# A minibinder against an SRPBCC domain from Miniimonas arenae

The target is an SRPBCC domain-containing protein from Miniimonas arenae, possibly a single domain of the full protein. The binder is a 66-residue minibinder.

Target sequence: MAHEGSDGTGDVPGGAPGSDATGSDVAEMIVAVAAPLASVRAAWTSEGMASWWWPMFGDTTYDFAPAVGRSWRIATAEGGFGARGEFLDVDEDLIVLTWWWETDEDQTEADTVTVSFALGVGETQVHVAHRARPAALADLREGWLDCLERLAAQY

Starting binder: QRAPGLSPEEEKRLDDMIKAYRMALFGPGSPEGDEAARKEKYVQRILKIVKDDPKYEEIERYLRSR

This is the structural model for those sequences.
Amino acid sequence: MAHEGSDGTGDVPGGAPGSDATGSDVAEMIVAVAAPLASVRAAWTSEGMASWWWPMFGDTTYDFAPAVGRSWRIATAEGGFGARGEFLDVDEDLIVLTWWWETDEDQTEADTVTVSFALGVGETQVHVAHRARPAALADLREGWLDCLERLAAQY
Amino acid sequence: QRAPGLSPEEEKRLDDMIKAYRMALFGPGSPEGDEAARKEKYVQRILKIVKDDPKYEEIERYLRSR
């Protein structure tokens, strides 16, 4: 019985090592929200995000309306930064987007974010996977968990 | 006695601002591995936001102790 091809089939490059290595190039966060999937998914809109994304700045603006090919932007002039990108895929249980920071630093490659929504018993599980440079992953994880905990606390 | 300290709500807002800045200051390809320089950047940005707050000195002390 040859081992070649049986374990490696179906893996994307880096799949097996990436699944075990938390700091590879993806930050992954999961939170449970005590609400129906459609309700939790609806919070990912301009109107919904104002309460849980960056409310600590007085002037954060939200242009976030998931639809394939549409641009999005969230920014705070007071804070002096923002993020923008495009939606690559959108479904009732999925949002995939590109992510460019609007800061003083140049970024040569977009980050990619996948947001998945899964039904559980009495809850919706929200899974965020943010692909970025390894040096950013720890802070991305902390920042995302802070936002996602605010989202969950709404329900 | 000295000026009153920060309320839990004030501390939470500052902590939330710190988390947002830490997220953003590494995202756009910042090469910075120097934590002190990075901390100075977000401390100065937060101090600019609160420049007229009567608790400015307490806020600065809080930010730098973090």
């Amino acid at each position: 019985m040859a081992h070649e091809g049986s374990d490696g089939t179906g893996d994307v490059p880096g799949g097996a090592p990436g699944s075990d290595a938390t700091g590879s190039d993806v930050a992954e966060m999961i939170v449970a929200v005590a609400a129906p999937l459609a309700s939790v998914r609806a919070a990912w809109t301009s109107e919904g995000m104002a309460s849980w994304w960056w409310p600590m700045f007085g002037d954060t603006t939200y242009d976030f309306a998931p639809a394939v090919g549409r641009s999005w932007r969230i920014a705070t002039a007071e804070g002096g930064f923002g993020a923008r990108g495009e939606f690559l895929d959108v479904d009732e249980d999925l949002i995939v987007l590109t992510w460019w920071w609007e800061t003083d630093e140049d970024q040569t490659e977009a980050d990619t974010v996948t947001v998945s929504f899964a039904l559980g018993v009495g809850e919706t599980q929200v899974h965020v996977a943010h692909r970025a440079r390894p040096a950013a992953l720890a802070d991305l994880r902390e920042g995302w968990l802070d936002c996602l905990e605010r989202l969950a606390a709404q329900y | 006695q000295r000026a009153p300290g920060l309320s839990p709500e004030e501390e939470k807002r500052l902590d939330d601002m710190i988390k947002a800045y830490r997220m953003a200051l590494f995202g756009p390809g910042s090469p910075e591995g120097d934590e002190a320089a990075r901390k100075e950047k977000y401390v100065q940005r937060i101090l600019k936001i609160v420049k007229d707050d009567p608790k400015y000195e307490e806020i600065e002390r809080y930010l730098r102790s973090r």

The target's site is lined by Trp53, Trp54, Met56, Phe57, Phe81, Trp101 and Trp144. Along one side runs a helix bearing Asp139, Glu142, Asp146 and Arg150, and loops contribute Glu78, Asp104, Glu105 and Arg133. The binder lays its first helix across this surface, with further contacts from the following loop and its second helix.

Nothing here was measured: all structures and binding effects are computational predictions. Each trial mutates the binder and is compared with the reference, the best design up to that point.

## The binder's loop and the aromatic surface

The first trial is Ser30→Lys, in the binder's loop, where the serine's backbone hydrogen-bonds to target Arg133. The predicted hold on the target is essentially unchanged, and the starting design remains the reference. The lysine finds no lasting partner, so neither the old hydrogen bond nor the added charge seems to matter much.

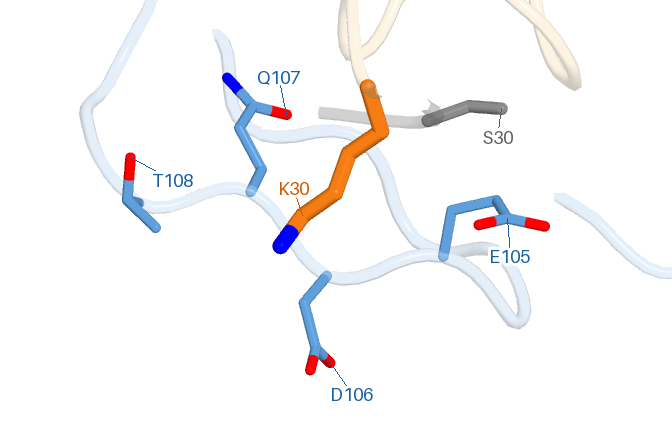
Ser30→Lys near target Glu105, Asp106, Gln107 and Thr108, with the old side chain gray, the new one orange and target residues blue. Throughout, dashed lines are the polar contacts of just the one model drawn; the text follows the consensus of the predictions, so the two can differ.

Ala24→Phe enlarges a first-helix residue that rests against target Phe81 and Trp101. The modelled interface is less stable, and the alanine stays. The phenylalanine meets the same rings without finding new partners, while binder Lys41 loses its salt bridge to target Glu105. Aromatic neighbours do not guarantee room for another ring, and this one probably crowds the fit.

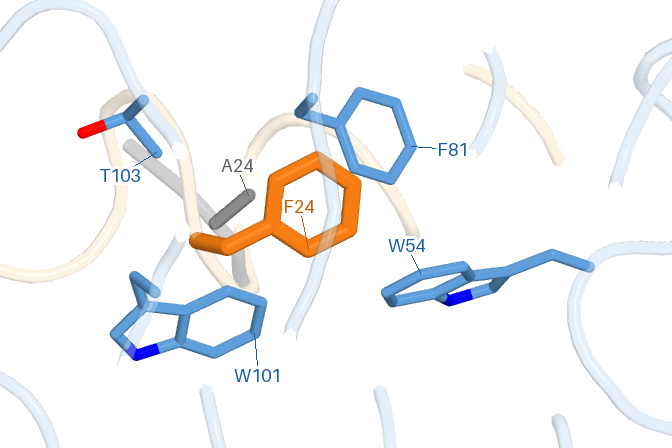
Ala24→Phe with target Trp54, Phe81, Trp101 and Thr103.

Back in the loop, Pro28→Glu replaces a proline lying against target Trp101. Predicted binding comes out about even with the reference, and the mutation is not kept. The glutamate only grazes target Thr103 and Glu105. Binder Lys41 loses its salt bridge here too, which makes that loss an unlikely explanation for the previous result.

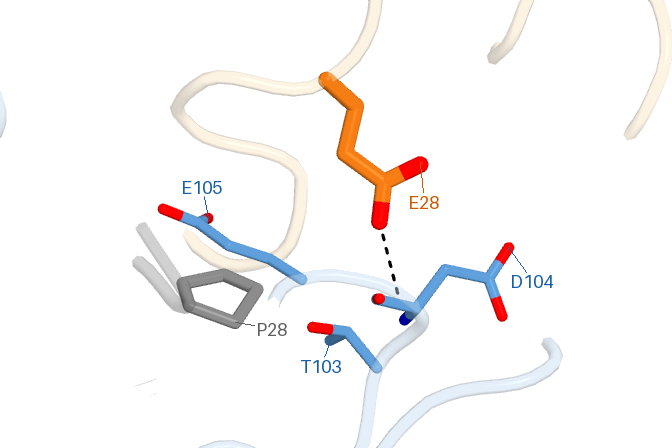
Pro28→Glu with target Thr103, Asp104 and Glu105, the old binder superimposed on the new pose.

Tyr21→Thr shrinks a first-helix residue that contacts target Phe57, Gly79 and Phe81 and hydrogen-bonds to the Gly79 backbone. The mutation is predicted to enhance affinity, and this design becomes the reference. Threonine keeps only the Phe81 contact, and binder Arg13 and Met23 lose touch with target Glu78 and Trp99, respectively. However, binder Ala20 now reaches target Trp54 and Met56, and binder Ala24 also reaches Trp54. My reading is that the tyrosine, for all its contacts, keeps the helix from settling into the site.

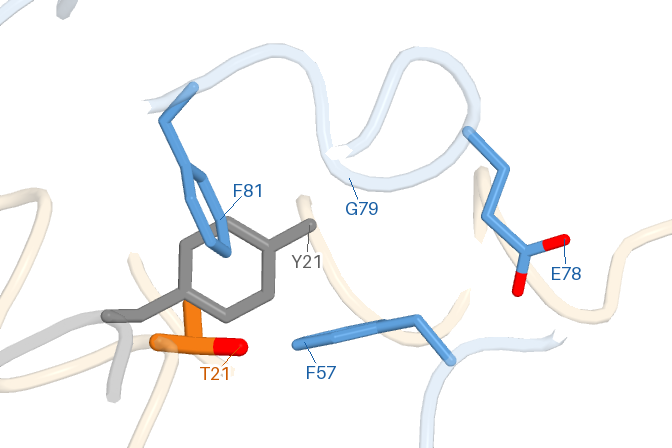
Tyr21→Thr with target Phe57, Glu78, Gly79 and Phe81.

Next comes Ala24→Leu. In the new reference, the alanine sits against target Trp54 and Phe81, its backbone hydrogen-bonded to target Thr103. Computed affinity falls below that of the reference, so the leucine is dropped. It touches target Trp54, Phe57, Phe81 and Trp101, but its neighbours pay: binder Ala20 leaves Trp54, Thr21 leaves Phe81, and Met23 trades Trp101 for Trp99. As with phenylalanine, extra bulk here seems to disturb the seating of the helix.

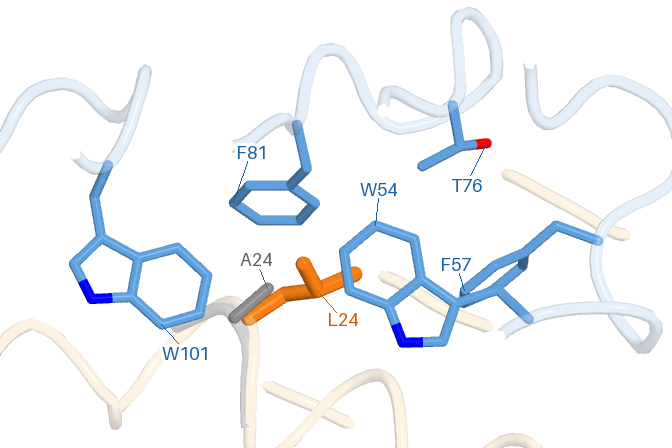
Ala24→Leu with target Trp54, Phe57, Thr76, Phe81 and Trp101.

## The binder's N-terminus and the Trp101 edge

Gln1→Ser alters the binder's first residue, which has no persistent contact with the target. It is expected to leave binding about as it is, and the reference stands. The serine also stays clear of the target, as one might expect of an exposed terminus.

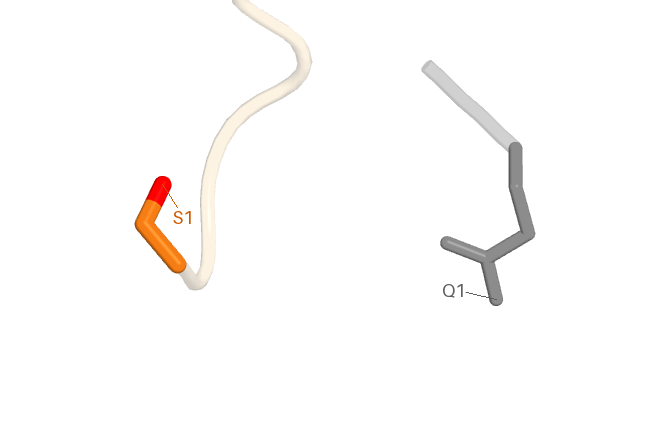
Gln1→Ser, with the old binder superimposed on the new pose and no target residue near enough to draw.

Pro28→Asn revisits the loop proline, which now lies against target Trp101, Thr103 and Glu105. The modelled grip is much the same, and proline is retained. Asparagine keeps the Trp101 contact and makes a backbone hydrogen bond to target Arg133. Taken with the glutamate result, this suggests a position that tolerates quite different side chains.

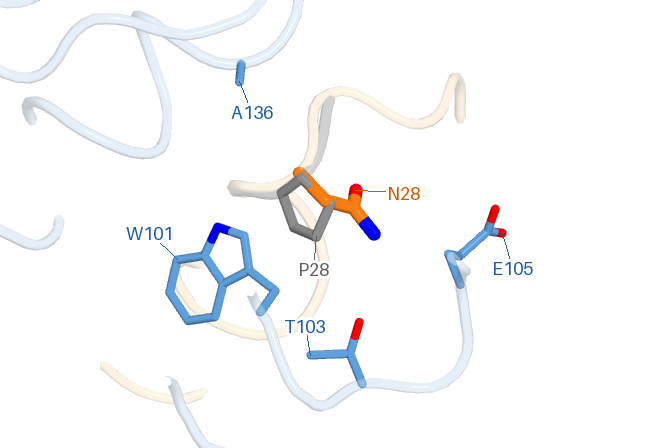
Pro28→Asn with target Trp101, Thr103, Glu105 and Ala136.

Gly27→Leu adds a side chain at the end of the first helix, where the glycine just brushes target Trp101, Ala136, Asp139 and Leu140. The interface is predicted to be less stable, so glycine stays. The leucine does meet Trp101, but binder Ala20, Ala24 and Phe26 lose their respective contacts with target Met56, Trp54 and Asp139. A new hydrogen bond from binder Arg45 to the target's Gly80 backbone apparently cannot compensate. The leucine may act as a wedge, or the helix end may need glycine's backbone freedom.

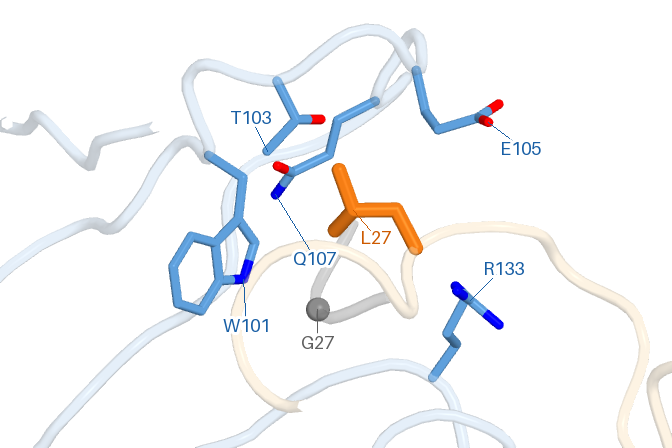
Gly27→Leu with target Trp101, Thr103, Glu105, Gln107 and Arg133, the old binder superimposed on the new pose.

## Along the target's helix

Lys19→Glu reverses the charge of a first-helix residue lying against target Asp146. The prediction calls binding roughly unchanged, and the mutation is not adopted. The glutamate rests against target Glu142 and Asp146, its charge close to that of Glu142, and binder Lys41 and Arg45 lose their salt bridges to target Glu105 and Asp104. Binder Met23 also leaves target Trp101. The contacts do not explain why all this costs so little, though water may screen the charges.

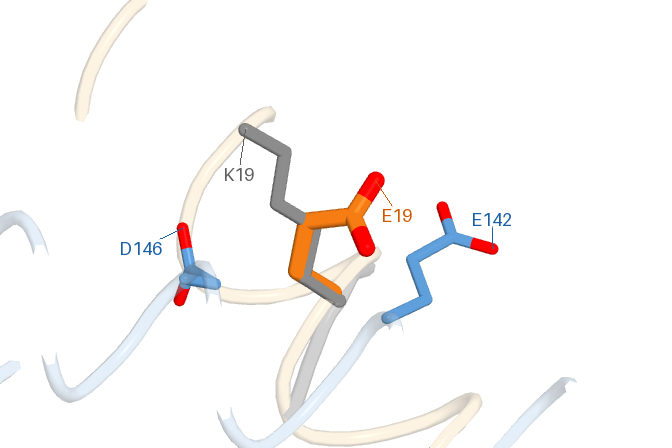
Lys19→Glu with target Glu142 and Asp146.

Phe26→Arg replaces a ring near the end of the first helix that lies against target Asp139. The calculation marks it as affinity-reducing, and it is discarded. The arginine contacts target Trp101, Arg133 and Ala136 and forms salt bridges with target Asp104 and Asp111. Yet it brings its positive charge close to Arg133, and binder Ala20, Ala24 and Pro28 lose target Met56, Trp54 and Trp101, respectively. The salt bridges seem a poor exchange for the packing that the ring supports.

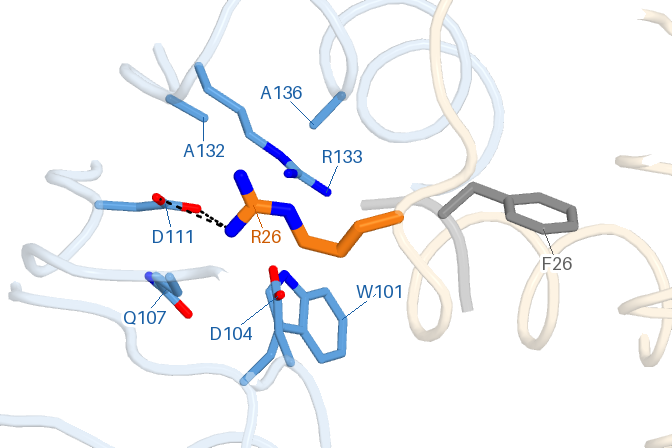
Phe26→Arg with target Trp101, Asp104, Gln107, Asp111, Ala132, Arg133 and Ala136.

Met23→Phe changes the first-helix residue that reaches in among target Trp53, Trp101, Gly143 and Trp144. Predicted affinity rises above that of the reference, and the design carrying Tyr21→Thr/Met23→Phe takes its place. The ring keeps the methionine's partners and adds target Leu140 and Cys147, with no contacts lost elsewhere. It probably fills this hydrophobic pocket more completely, and has less flexibility to give up on binding.

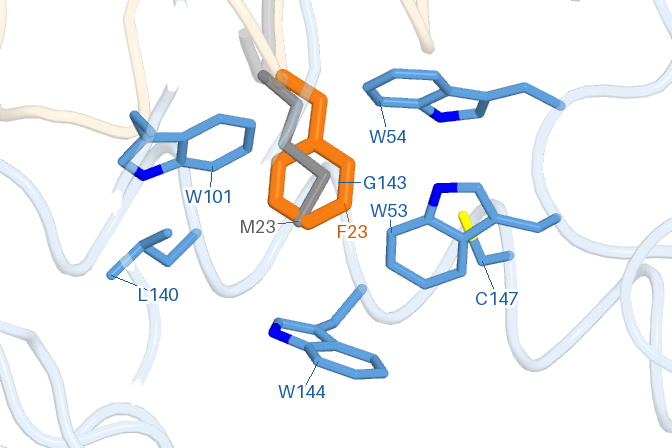
Met23→Phe with target Trp53, Trp54, Trp101, Leu140, Gly143, Trp144 and Cys147.

Lys19→Arg keeps the positive charge of the binder residue beside target Asp146. Binding is expected to stay about the same, and lysine remains. The arginine forms a salt bridge with Asp146 but also approaches target Arg150. Since glutamate is tolerated too, charge at this position appears to count for little.

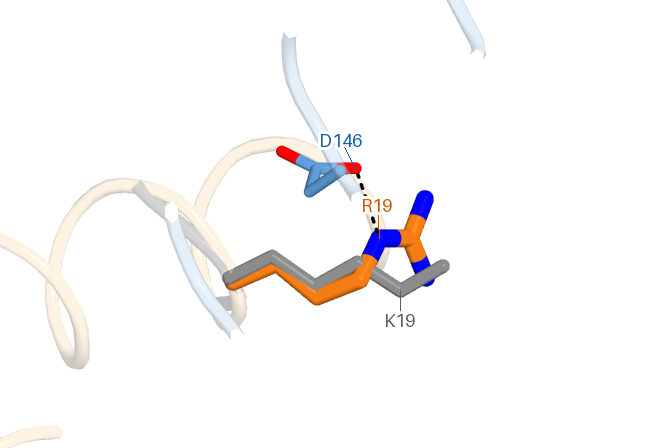
Lys19→Arg with target Asp146.

Phe26→Ile puts a branched aliphatic side chain in place of the binder ring on target Asp139. The predicted hold loosens sharply, and the reference is kept. Isoleucine scarcely reaches Asp139, and binder Gly29 loses its backbone hydrogen bond to target Arg133, although binder Arg45 gains one to the target's Gly80 backbone. Hydrophobicity alone does not seem enough here; the ring's shape may help position the helix end and loop.

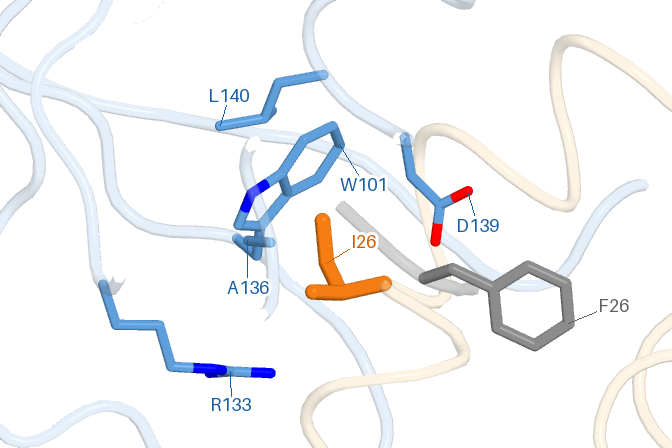
Phe26→Ile with target Trp101, Arg133, Ala136, Asp139 and Leu140.

## The tryptophan pocket and its flanks

Phe23→Arg introduces a charge where the binder's ring sits among target Trp53, Trp101, Leu140, Gly143, Trp144 and Cys147. The interface is predicted to be far less stable, and the mutation is rejected. The variant cannot be placed on the target with any confidence, so its contacts are unknown. The likely problem is the cost of stripping water from a charged group in a pocket that suits methionine and phenylalanine.

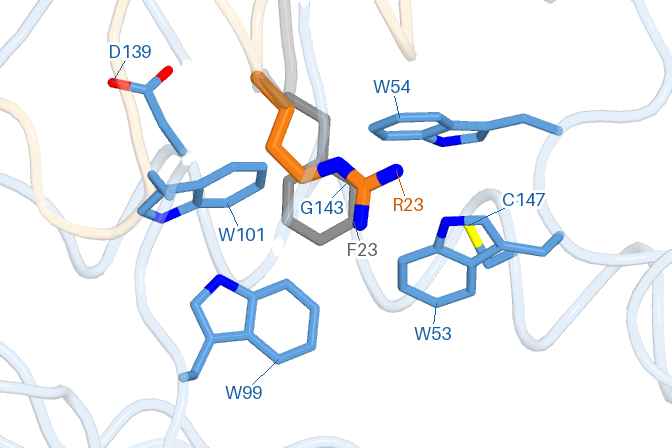
Phe23→Arg with target Trp53, Trp54, Trp99, Trp101, Asp139, Gly143 and Cys147, the variant superimposed on the earlier design's pose.

Arg13→Leu lies earlier in the first helix, where the arginine hydrogen-bonds to the backbone of target Met56. The computed verdict is little change in binding, and the reference stands. Leucine rests against Met56 instead, while binder Asp16 loses its salt bridge to target Arg150. The new nonpolar contact may roughly offset the polar ones lost.

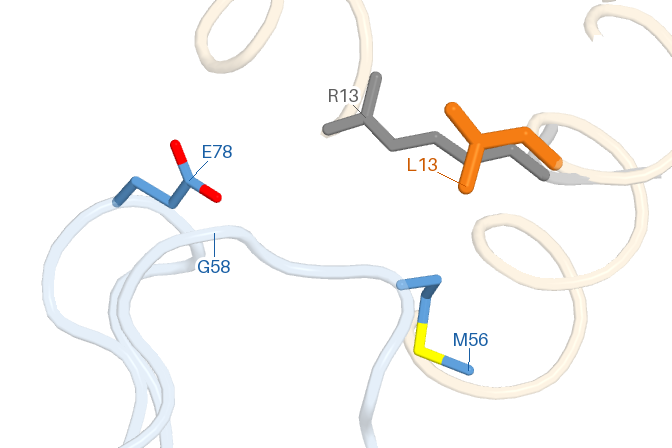
Arg13→Leu with target Met56, Gly58 and Glu78.

Phe26→Gln tries a neutral polar side chain in place of the binder ring against target Asp139. It is predicted to reduce affinity severely and is not kept. Glutamine touches target Trp101, Asp139 and Leu140, and its backbone hydrogen-bonds to target Arg133. But binder Pro28 and Gly29 lose their own backbone bonds to Arg133, and binder Ala24 leaves target Trp54. Every replacement tried for Phe26 disturbs nearby contacts, suggesting that the ring does more than its modest direct contact implies.

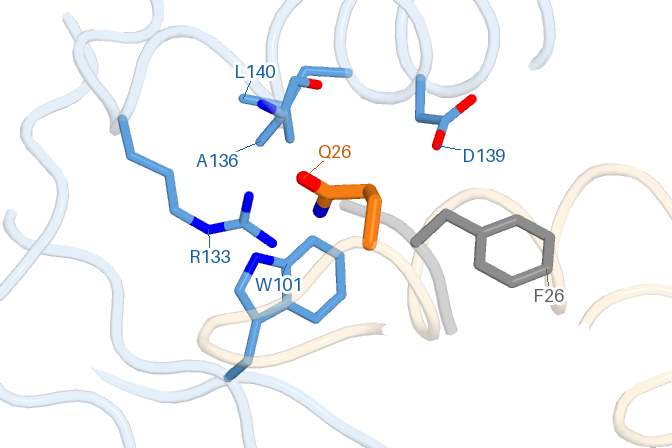
Phe26→Gln with target Trp101, Arg133, Ala136, Asp139 and Leu140.

## What the target wants

The best design overall carries Tyr21→Thr/Met23→Phe. It is predicted to bind far better than the starting design, and its interface is modelled with confidence.

Final binder: QRAPGLSPEEEKRLDDMIKATRFALFGPGSPEGDEAARKEKYVQRILKIVKDDPKYEEIERYLRSR

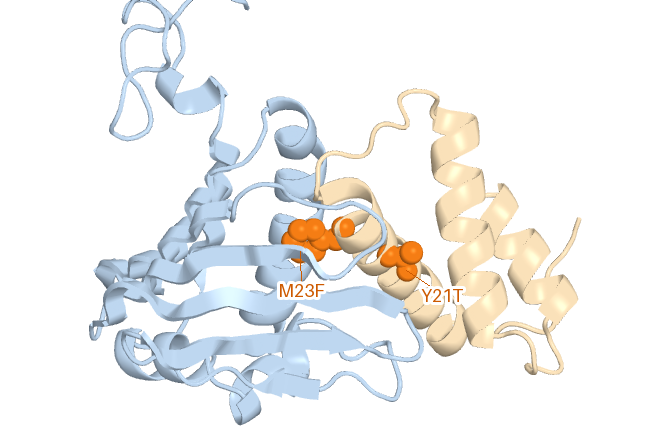
The final complex, with the target pale blue, the binder pale orange and the side chains that differ from the start as orange spheres.

The predictions favor a closely seated first helix, anchored by binder Phe23 in the pocket around target Trp53, Trp101 and Trp144. Around that anchor they favor small binder residues: threonine over tyrosine at 21, alanine at 24 and glycine at 27. Binder Phe26 is preferred to every alternative tried.

Binder Met17 and Ala20 cover target Met56 and Phe57, while binder Arg22, Arg38 and Arg45 pair with acidic target residues, though none of these was mutated. Binder positions 1, 13, 19, 28 and 30 tolerate the substitutions tried without a predicted gain.

The predictions argue against arginine in the pocket, bulk at 24 or 27, and giving up the ring at 26. More broadly, they disfavor a side chain that gains contacts of its own while pulling its neighbours off the target's hydrophobic surface.